A glutamate sits on a helix of the MoaD/ThiS family protein from Nitrosopumilus sp., with an arginine beside it and a leucine and a lysine one turn along. This mix of charge and hydrocarbon is the site facing our antibody Fv.

Target sequence: MSSQIHITALYFASAKDATGRRKESIKLPEGTTIRELLLKITSIHPRITNILNTMQISVNYKVVVVDTILKEADEVALLPPVSGG

Starting design: VH: QVQLVQSGAEVKKPGASVKVSCRASGYTFDKDIFSWVRQAPGQGLEWMGWIIARYDAEDYSQKLQGRVTMTTDTSTNTVYMELRTLQSDDTAVYYCARTNLSDLPFPGYVSETVWGQGTTVTVSS VL: DVVMTQSPLSLPVTLGQPASISCRSSQSLLDQYGNNLLNWFQQGPGQSPRRLIYKVSNRDSGVPDRFSGSGSGTDFTLKISRVEAEDVGVYYCMQSLYVRSTFGGGTKVEIK

Co-folded model of the target and the binder:
Amino acid sequence: MSSQIHITALYFASAKDATGRRKESIKLPEGTTIRELLLKITSIHPRITNILNTMQISVNYKVVVVDTILKEADEVALLPPVSGG
Amino acid sequence: QVQLVQSGAEVKKPGASVKVSCRASGYTFDKDIFSWVRQAPGQGLEWMGWIIARYDAEDYSQKLQGRVTMTTDTSTNTVYMELRTLQSDDTAVYYCARTNLSDLPFPGYVSETVWGQGTTVTVSS
Amino acid sequence: DVVMTQSPLSLPVTLGQPASISCRSSQSLLDQYGNNLLNWFQQGPGQSPRRLIYKVSNRDSGVPDRFSGSGSGTDFTLKISRVEAEDVGVYYCMQSLYVRSTFGGGTKVEIK
């Protein structure tokens, strides 16, 4: 039995173009990681598929790794890639 | 240890639908990614789509969008693939396959490690 | 979608001789962690496909060491150092960098 969390996805640059939105609320099971959130986002917005591997991901303004566990009310930003690395 | 067992062969007429089942034996069915891949006689492999029960997430190949629906029944550890409006070029062996989520480097890595035995679907008039 | 192009389409080989199969992708398969997400599958006659190699060069459990993979970016190679009778079948490359995975067209290896 899993309780649900609600996070806000924020879409910038090519992610905004691919989704047609600036932000979106997404409901997920407790314990969901960034990796699984990104899979959910590709299901909602298939056009993001080809650009997702180039985006920088932050949670609450901090760059994170894909195994980062999400918490209720987290803000997850899909940012343009950082030049030079 | 993980095994995927698919439903039996089907013969269909053009315009009909087919629903193929794939029963998984495993302890964490809802966290796995299941893909469907088909192979027409004498042809290569064609990815059809994937589904994950735990996150209520799925995606389909652009070619089949609108004609294919994948669903799950977690109470029976079963994945279903339904293909509608069948034509003769849908004649193929349909495979289900499983990818362990722990093997996924994001973004979007899917590499099937367990395959079902295949289900032959023949569409003929 | 990413297009995967294999060559040759048919590869007749003498037993005990090497075989080499090429795979080219329309887009780089290099992820932001330095991995190239290119896989090789083998399908014997009348059998389901099985994964042979993942991330270019990593053999799955039970895969003989006569199979090796190499390459990066858009160009990848599968080699069989000494072909045995059990190696007959069709070999597919598959990219797994993008969620909508795509297969190459296949290379049929057969004994001449």
């Amino acid at each position: 039995m899993s309780s649900q969390i609600h996070i806000t996805a924020l879409y910038f640059a090519s992610a905004k173009d691919a989704t047609g939105r600036r932000k979106e609320s997404i409901k997920l099971p407790e314990g969901t990681t960034i990796r699984e959130l990104l899979l959910k986002i590709t299901s909602i917005h298939p056009r993001i598929t080809n650009i997702l591997n180039t985006m920088q991901i932050s949670v609450n303004y901090k760059v994170v790794v894909v195994d980062t566990i999400l918490k209720e009310a987290d803000e997850v930003a899909l940012l343009p890639p950082v030049s030079g690395g | 240890q993980v095994q995927l067992v698919q439903s039996g062969a089907e013969v269909k007429k053009p315009g009909a639908s087919v629903k193929v089942s794939c029963r998984a034996s495993g302890y964490t069915f809802d966290k796995d990614i299941f893909s469907w891949v088909r192979q027409a006689p004498g042809q290569g492999l064609e990815w059809m789509g994937w589904i994950i029960a735990r996150y209520d997430a799925e995606d389909y190949s652009q070619k089949l969008q609108g004609r294919v629906t994948m669903t799950t029944d977690t109470s029976t550890n079963t994945v279903y693939m339904e293909l509608r409006t069948l034509q003769s070029d849908d004649t193929a062996v349909y495979y289900c396959a499983r990818t362990n989520l722990s093997d996924l480097p994001f973004p979007g890595y899917v590499s099937e490690t367990v395959w079902g035995q295949g289900t032959t679907v023949t569409v003929s008039s | 979608d990413v297009v995967m192009t294999q060559s040759p389409l048919s590869l007749p080989v003498t037993l005990g001789q090497p075989a080499s199969i090429s795979c080219r992708s329309s887009q780089s398969l290099l992820d932001q962690y330095g991995n190239n997400l290119l896989n090789w599958f083998q399908q014997g006659p009348g059998q389901s496909p099985r994964r042979l190699i993942y991330k270019v060069s990593n053999r799955d459990s039970g895969v003989p060491d006569r199979f090796s993979g190499s390459g990066s970016g858009t160009d990848f190679t599968l080699k069989i150092s000494r072909v045995e009778a059990e190696d007959v079948g069709v070999y597919y490359c598959m990219q797994s960098l993008y969620v909508r995975s795509t297969f190459g067209g296949g290379t049929k290896v057969e004994i001449k």

Every structure and ranking here comes from a prediction of the interface, and none has been checked by experiment. Residues are numbered sequentially along each chain, with binder positions marked VH or VL.

## Two nonpolar residues

What happens if we make VH F106T and VL V99L? The variant ranks far worse than the starting design, which remains the running best.

In CDR-H3, VH F106 lies against target R35 and L38, while VL V99 in CDR-L3 meets target T42. Threonine offers much less nonpolar surface than phenylalanine, and leucine needs more room than valine. Either could be responsible, but the variant has no reliable pose to inspect.

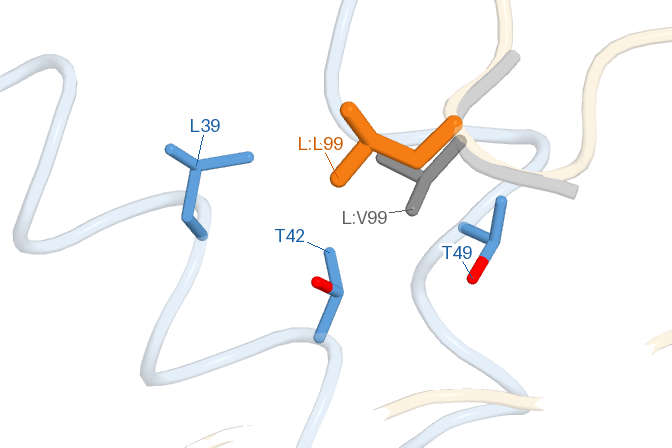
VL V99L near target L39, T42 and T49, with the old side chain gray, the new one orange and target residues blue. These views use one predicted model apiece and draw its polar contacts as dashes; the discussion ignores those that don't recur across predictions.

## Arginines and a histidine

How do VH K31R, Y55H and E58R fare together? They rank better and are carried forward as the running best.

In CDR-H1, VH K31 has no lasting contact, whereas arginine forms a salt bridge with target E36 and a hydrogen bond to the backbone of target G31. Its broad guanidinium group suits such double duty. In CDR-H2, VH H55 still rests on target P29 and E36, but hydrogen-bonds to T32 where tyrosine bonds to E36. VH position 58 keeps its backbone bond to target S43, and VL Q32 settles against target N53 and T54. The salt bridge plausibly helps, though no substitution is isolated.

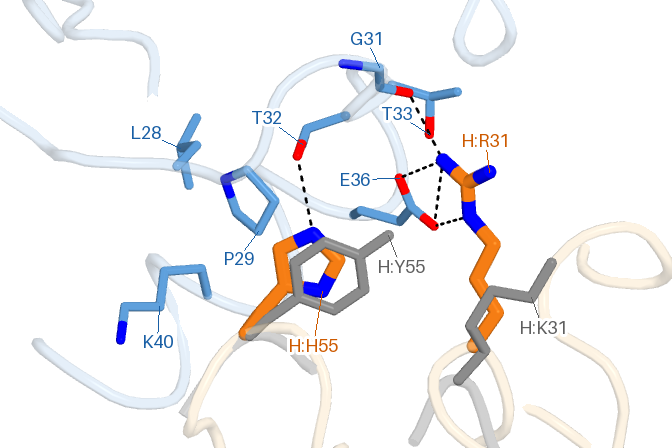
VH Y55H and K31R near target P29, G31, T32 and E36.

## Neighbors in CDR-H2

What should we expect from VH A57Y with R58K? The pair is computed to be strongly unfavorable and is dropped.

In the running best, the methyl group of VH A57 sits against target K40, and VH R58 bonds to target S43 through its backbone. Lysine preserves both backbone and charge, so suspicion falls on the bulky tyrosine. Without a dependable pose, crowding remains an inference.

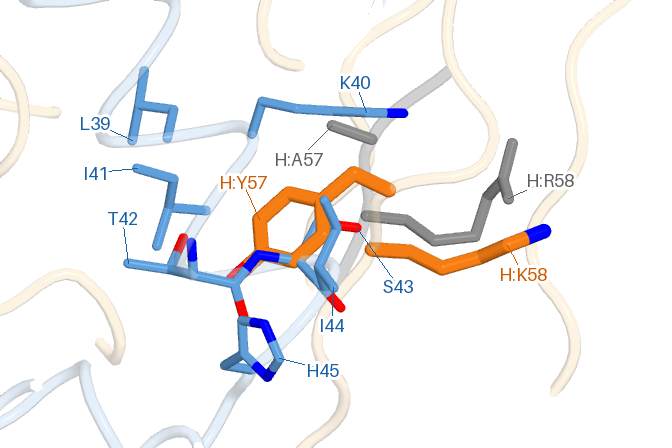
VH A57Y and R58K laid onto the earlier pose, near target K40 and S43.

## Three loops at once

Where do VH D30H, VH R58T and VL L97Y take us? To a variant that ranks worse than the running best.

VH position 30 has no steady contact either way, and VH T58 retains the backbone bond to target S43. VL Y97 stays against target N53 and adds a backbone hydrogen bond to it. However, VH H55 trades its hydrogen bond to target T32 for simple packing, and VL Q32 stops packing against target N53 and T54. Those losses may outweigh the local gain.

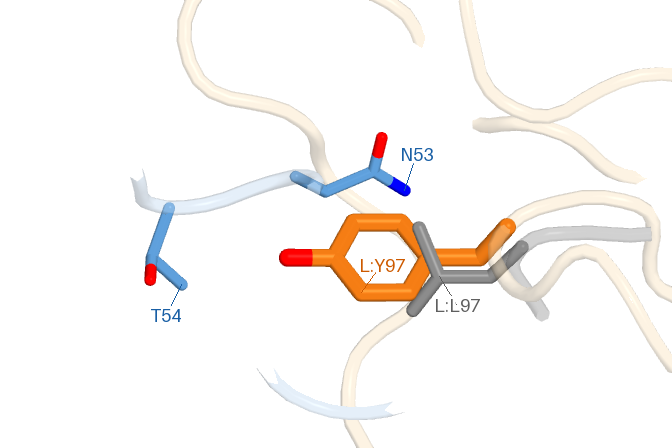
VL L97Y beside target N53 and T54.

## Moving leucines around

What about VH L101A, VH L104F and VL Q32L? The ranking is essentially unchanged, so the running best stands.

VH position 101 only grazes the target with either side chain. VH F104 reaches target L39 but gives up a backbone bond to R35. In CDR-L1, leucine cannot reproduce the hydrogen bonds from VL Q32 to the backbone of target N53 and M55. Elsewhere, VH W50 gains target T42 and VH I52 loses target L39. The gains and losses appear to cancel.

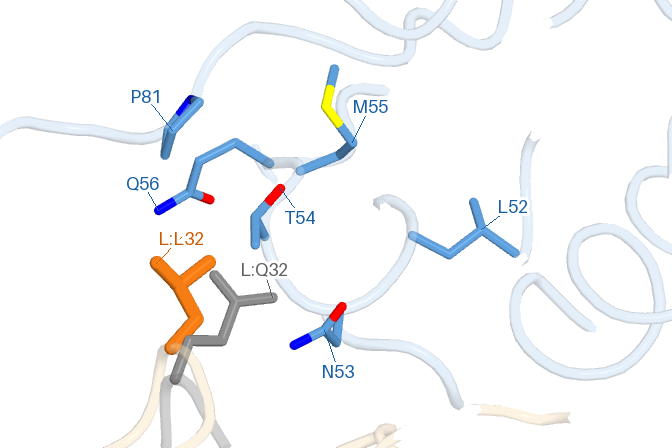
VL Q32L near target N53, T54 and M55.

## Arginine in two loops

How does the design respond to VH A57R and S102R? It ranks far worse, and neither is kept.

VH A57 rests on target K40, while VH S102 in CDR-H3 brushes target R35. Each substitution therefore puts a long, positive side chain near another positive charge. No trustworthy pose emerges, and either bulk or repulsion could be at work.

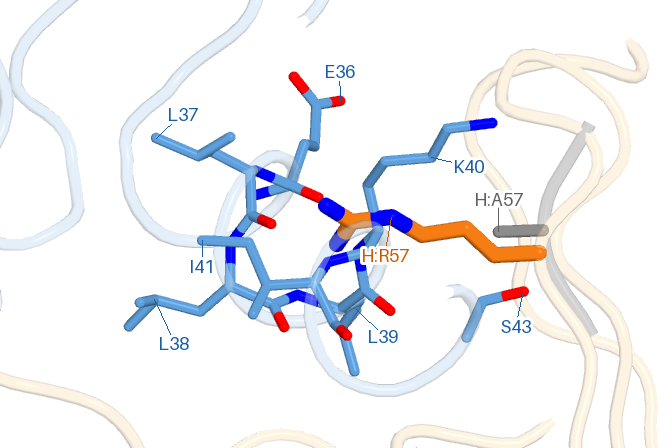
VH A57R laid onto the earlier pose, near target E36, L39 and K40.

## Arginine in one loop

And VH A57R alone? This too is computed to be strongly unfavorable.

Replacing the alanine beside target K40 is thus enough to leave the complex without a convincing pose. Notice that this neither clears nor blames VH S102R, and it does not separate size from charge.

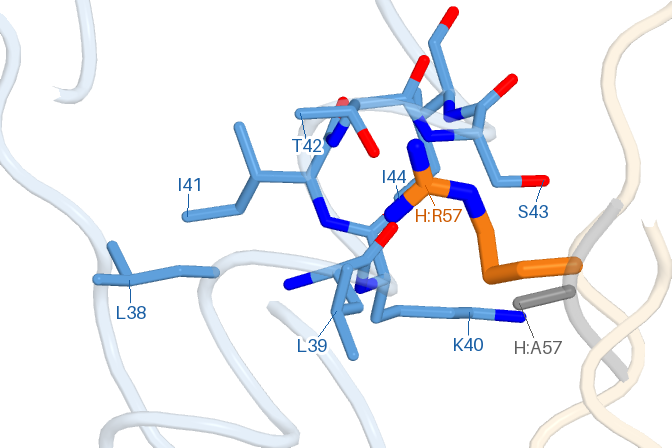
VH A57R laid onto the earlier pose, near target K40, S43 and I44.

## Reversing a charge

What does VH R54D do in CDR-H2? It ranks far below the running best.

VH R54 lies along target P29 and hydrogen-bonds to the backbone of target E30. Aspartate is much shorter, its side chain cannot donate that bond, and it brings negative charge near target E30 and E36. Any of these could explain why the variant cannot be placed with confidence.

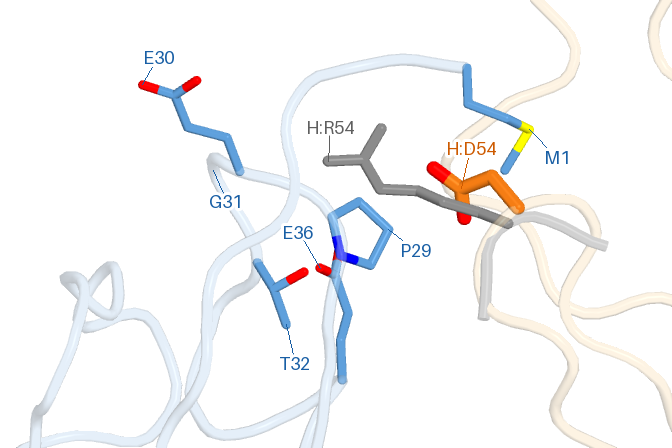
VH R54D near target P29, E30 and E36.

## Neutral polar side chains

Suppose we combine VH R31Q, H55N and P107S: what follows? The combination is computed to be highly unfavorable.

Glutamine lacks the charge that VH R31 pairs with target E36. Asparagine lacks the ring that VH H55 sets against target P29 and E36. Serine may loosen CDR-H3, whose proline meets target L52 and N53 in the starting design. With no reliable pose, we cannot apportion the damage.

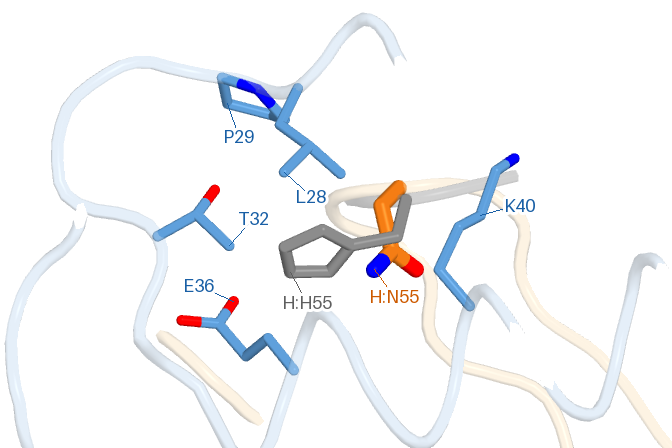
VH H55N near target P29, T32 and E36.

## The base of CDR-H3

What comes of VH E112L by itself? It ranks better and becomes the running best.

Neither side chain touches the target steadily, so direct contacts do not explain the result. Around it, VH W50 gains packing with target T42, VH H55 with target T32, and VH G108 takes over from VH L104 in making a backbone bond to target R35. VH I52 loses target L39, and VH F106 loses target L38. Perhaps leucine changes how the loop settles.

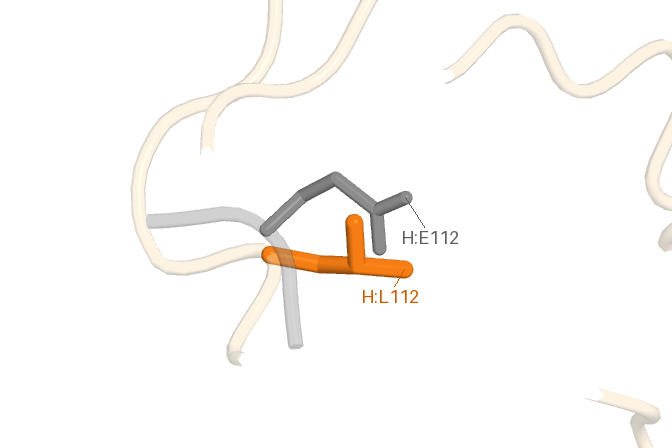
VH E112L, with no target residue close enough to be drawn.

## Threonine, phenylalanine and valine

How do VH R54T, VH L101F and VL L37V compare with this running best? They rank worse and are set aside.

VH F101 adds target E36 to the L39 contact that leucine makes, while VL position 37 has no steady contact. VH T54, however, only skims target P29 and loses the bond to the E30 backbone. Packing by VH I33, W50 and H55 also thins, although VH I52 regains target L39. Losing arginine's reach is a plausible cause, consistent with the aspartate variant.

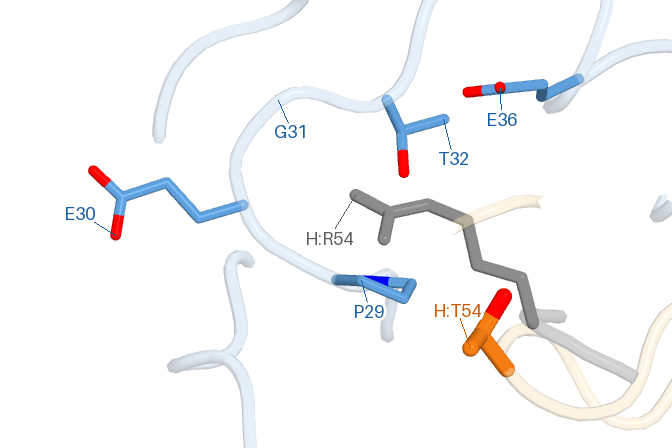
VH R54T near target P29 and E30.

## Leucine in CDR-H2

Now take VH A57L: how does it rank? Far worse than the running best.

Leucine is uncharged, yet like arginine it yields no dependable pose when it replaces the alanine against target K40. Repulsion cannot account for both. Limited room is the simplest inference, and it fits the tyrosine variant too.

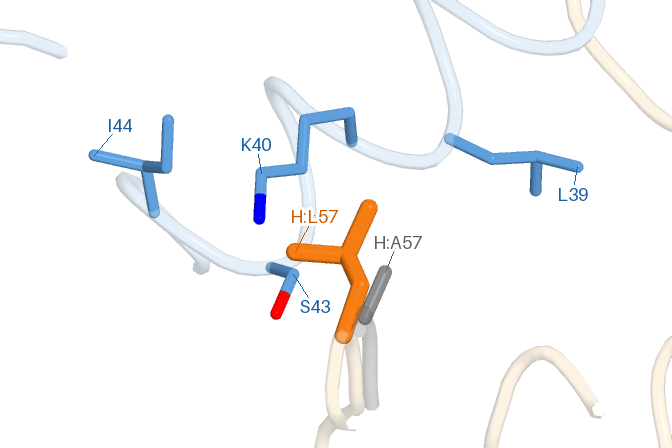
VH A57L laid onto the earlier pose, near target K40, S43 and I44.

## One glycine in, one out

What is the effect of VH R54G with G108D? It is computed to be very unfavorable.

Glycine removes the side chain that engages target P29 and E30. Aspartate might seem suited to target R35, but VH G108 bonds to that residue through its backbone, and a side chain could disturb the geometry. The pose is too uncertain to distinguish these explanations.

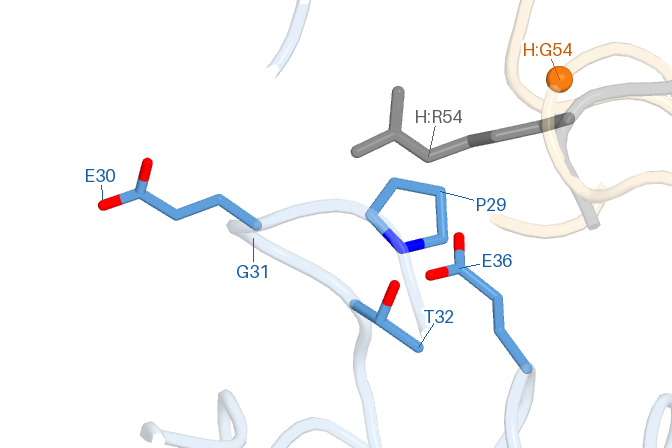
VH R54G near target P29, E30 and G31.

## Branched side chains

Where would you place a variant with VH W50L, R54I and A57L? It ranks far worse, leaving the running best intact.

It removes the tryptophan covering target L39 and T42 and the arginine at target P29, and it has no credible pose. Since VH A57L alone already causes a large drop, we learn little about the other two substitutions.

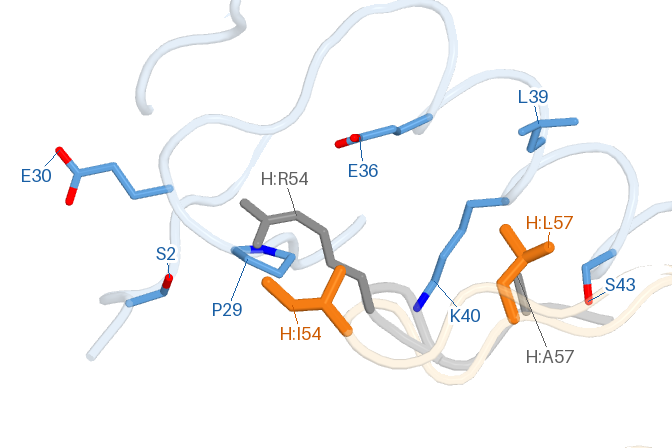
VH R54I and A57L near target P29, E30 and K40.

## One tyrosine in, one out

What if VH H55Y arrives with VH Y109D and VL Q32R? The set is computed to be unfavorable.

VH Y55 recovers its hydrogen bond to target E36 in place of histidine's bond to T32, and VL R32 bonds to the backbone of target M55. But VH Y109 spreads across target R35, L39 and N53, and aspartate holds none of them. VH R31 also loses its bond to target G31, while VH I33 and W50 lose packing. The missing CDR-H3 ring may matter most, though it is not tested alone.

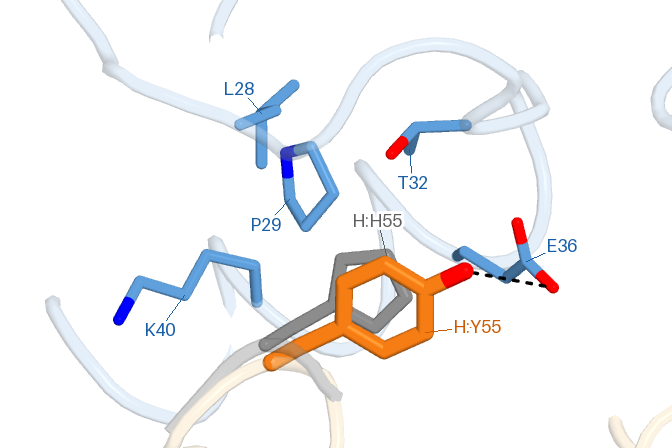
VH H55Y near target P29, T32 and E36.

## Lysine and glutamine

What do VH I52K and VL Y98Q bring? The pair is computed to be favorable, and both join the running best.

By now VH I52 has no steady contact. Lysine lies against target L39 and E36 and forms a salt bridge with the latter, so both its hydrocarbon stem and its charged tip find partners. VL Y98 rests on target N50 and bonds to its backbone; glutamine hydrogen-bonds to N50 and shifts the packing to target T49. VH L101 also replaces VH L104 against target R35. Either substitution, or both, may supply the gain.

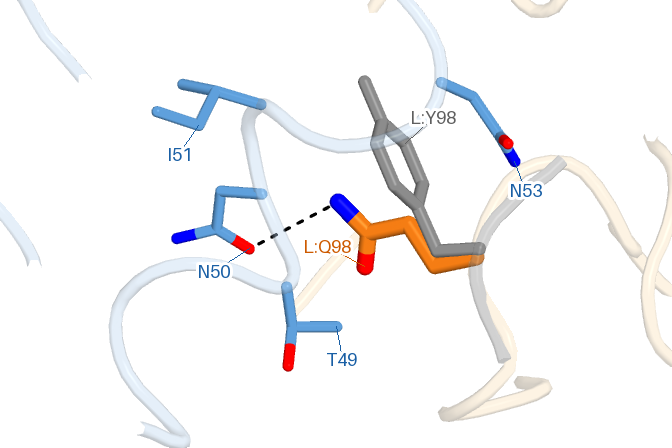
VL Y98Q near target T49 and N50.

## Threonine, glycine and phenylalanine

How does a variant with VH R54T, VH Y109G and VL Q98F come out? It ranks worse and is not kept.

Threonine again makes only faint contact with target P29 and misses E30. Glycine erases the packing of VH Y109 against target R35 and L39, and the backbone bond to R35 passes from VH G108 to VH L104. VL F98 touches target N50 without hydrogen-bonding to it. All three may contribute.

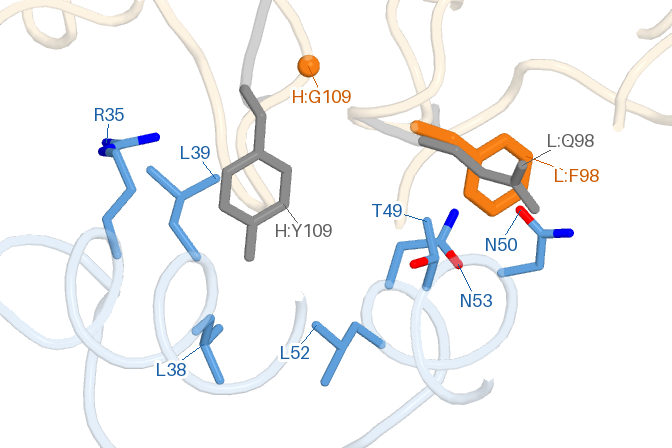
VL Q98F and VH Y109G near target R35, L39, T49 and N50.

## What this target wants

The best design overall carries VH K31R, I52K, Y55H, E58R and E112L with VL Y98Q. It ranks far better than the start, and its interface is predicted with confidence.

Final design: VH: QVQLVQSGAEVKKPGASVKVSCRASGYTFDRDIFSWVRQAPGQGLEWMGWIKARHDARDYSQKLQGRVTMTTDTSTNTVYMELRTLQSDDTAVYYCARTNLSDLPFPGYVSLTVWGQGTTVTVSS VL: DVVMTQSPLSLPVTLGQPASISCRSSQSLLDQYGNNLLNWFQQGPGQSPRRLIYKVSNRDSGVPDRFSGSGSGTDFTLKISRVEAEDVGVYYCMQSLQVRSTFGGGTKVEIK

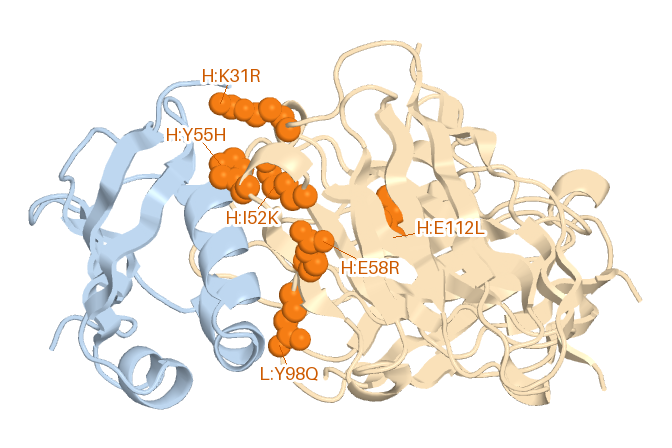
The whole final complex, with the target pale blue, the binder pale orange and side chains that differ from the start as orange spheres.

The predictions favor long, positive side chains around target E36, here VH R31 and K52. Next to them, they favor arginine at VH 54 to reach target P29 and the E30 backbone, and a hydrogen-bonding ring at VH 55. Target L39 is covered by nonpolar and aromatic surface from VH I33, W50 and Y109 and VL V99, while target R35 takes packing and backbone bonds from CDR-H3. Glutamine at VL 98 suits target T49 and N50, and leucine at VH 112 seems to help indirectly.

The clearest things to avoid, each shown by a single substitution, are bulk at VH 57, where alanine fits against target K40, and aspartate at VH 54. Less directly, the predictions also favor keeping the aromatic rings at VH 106 and 109.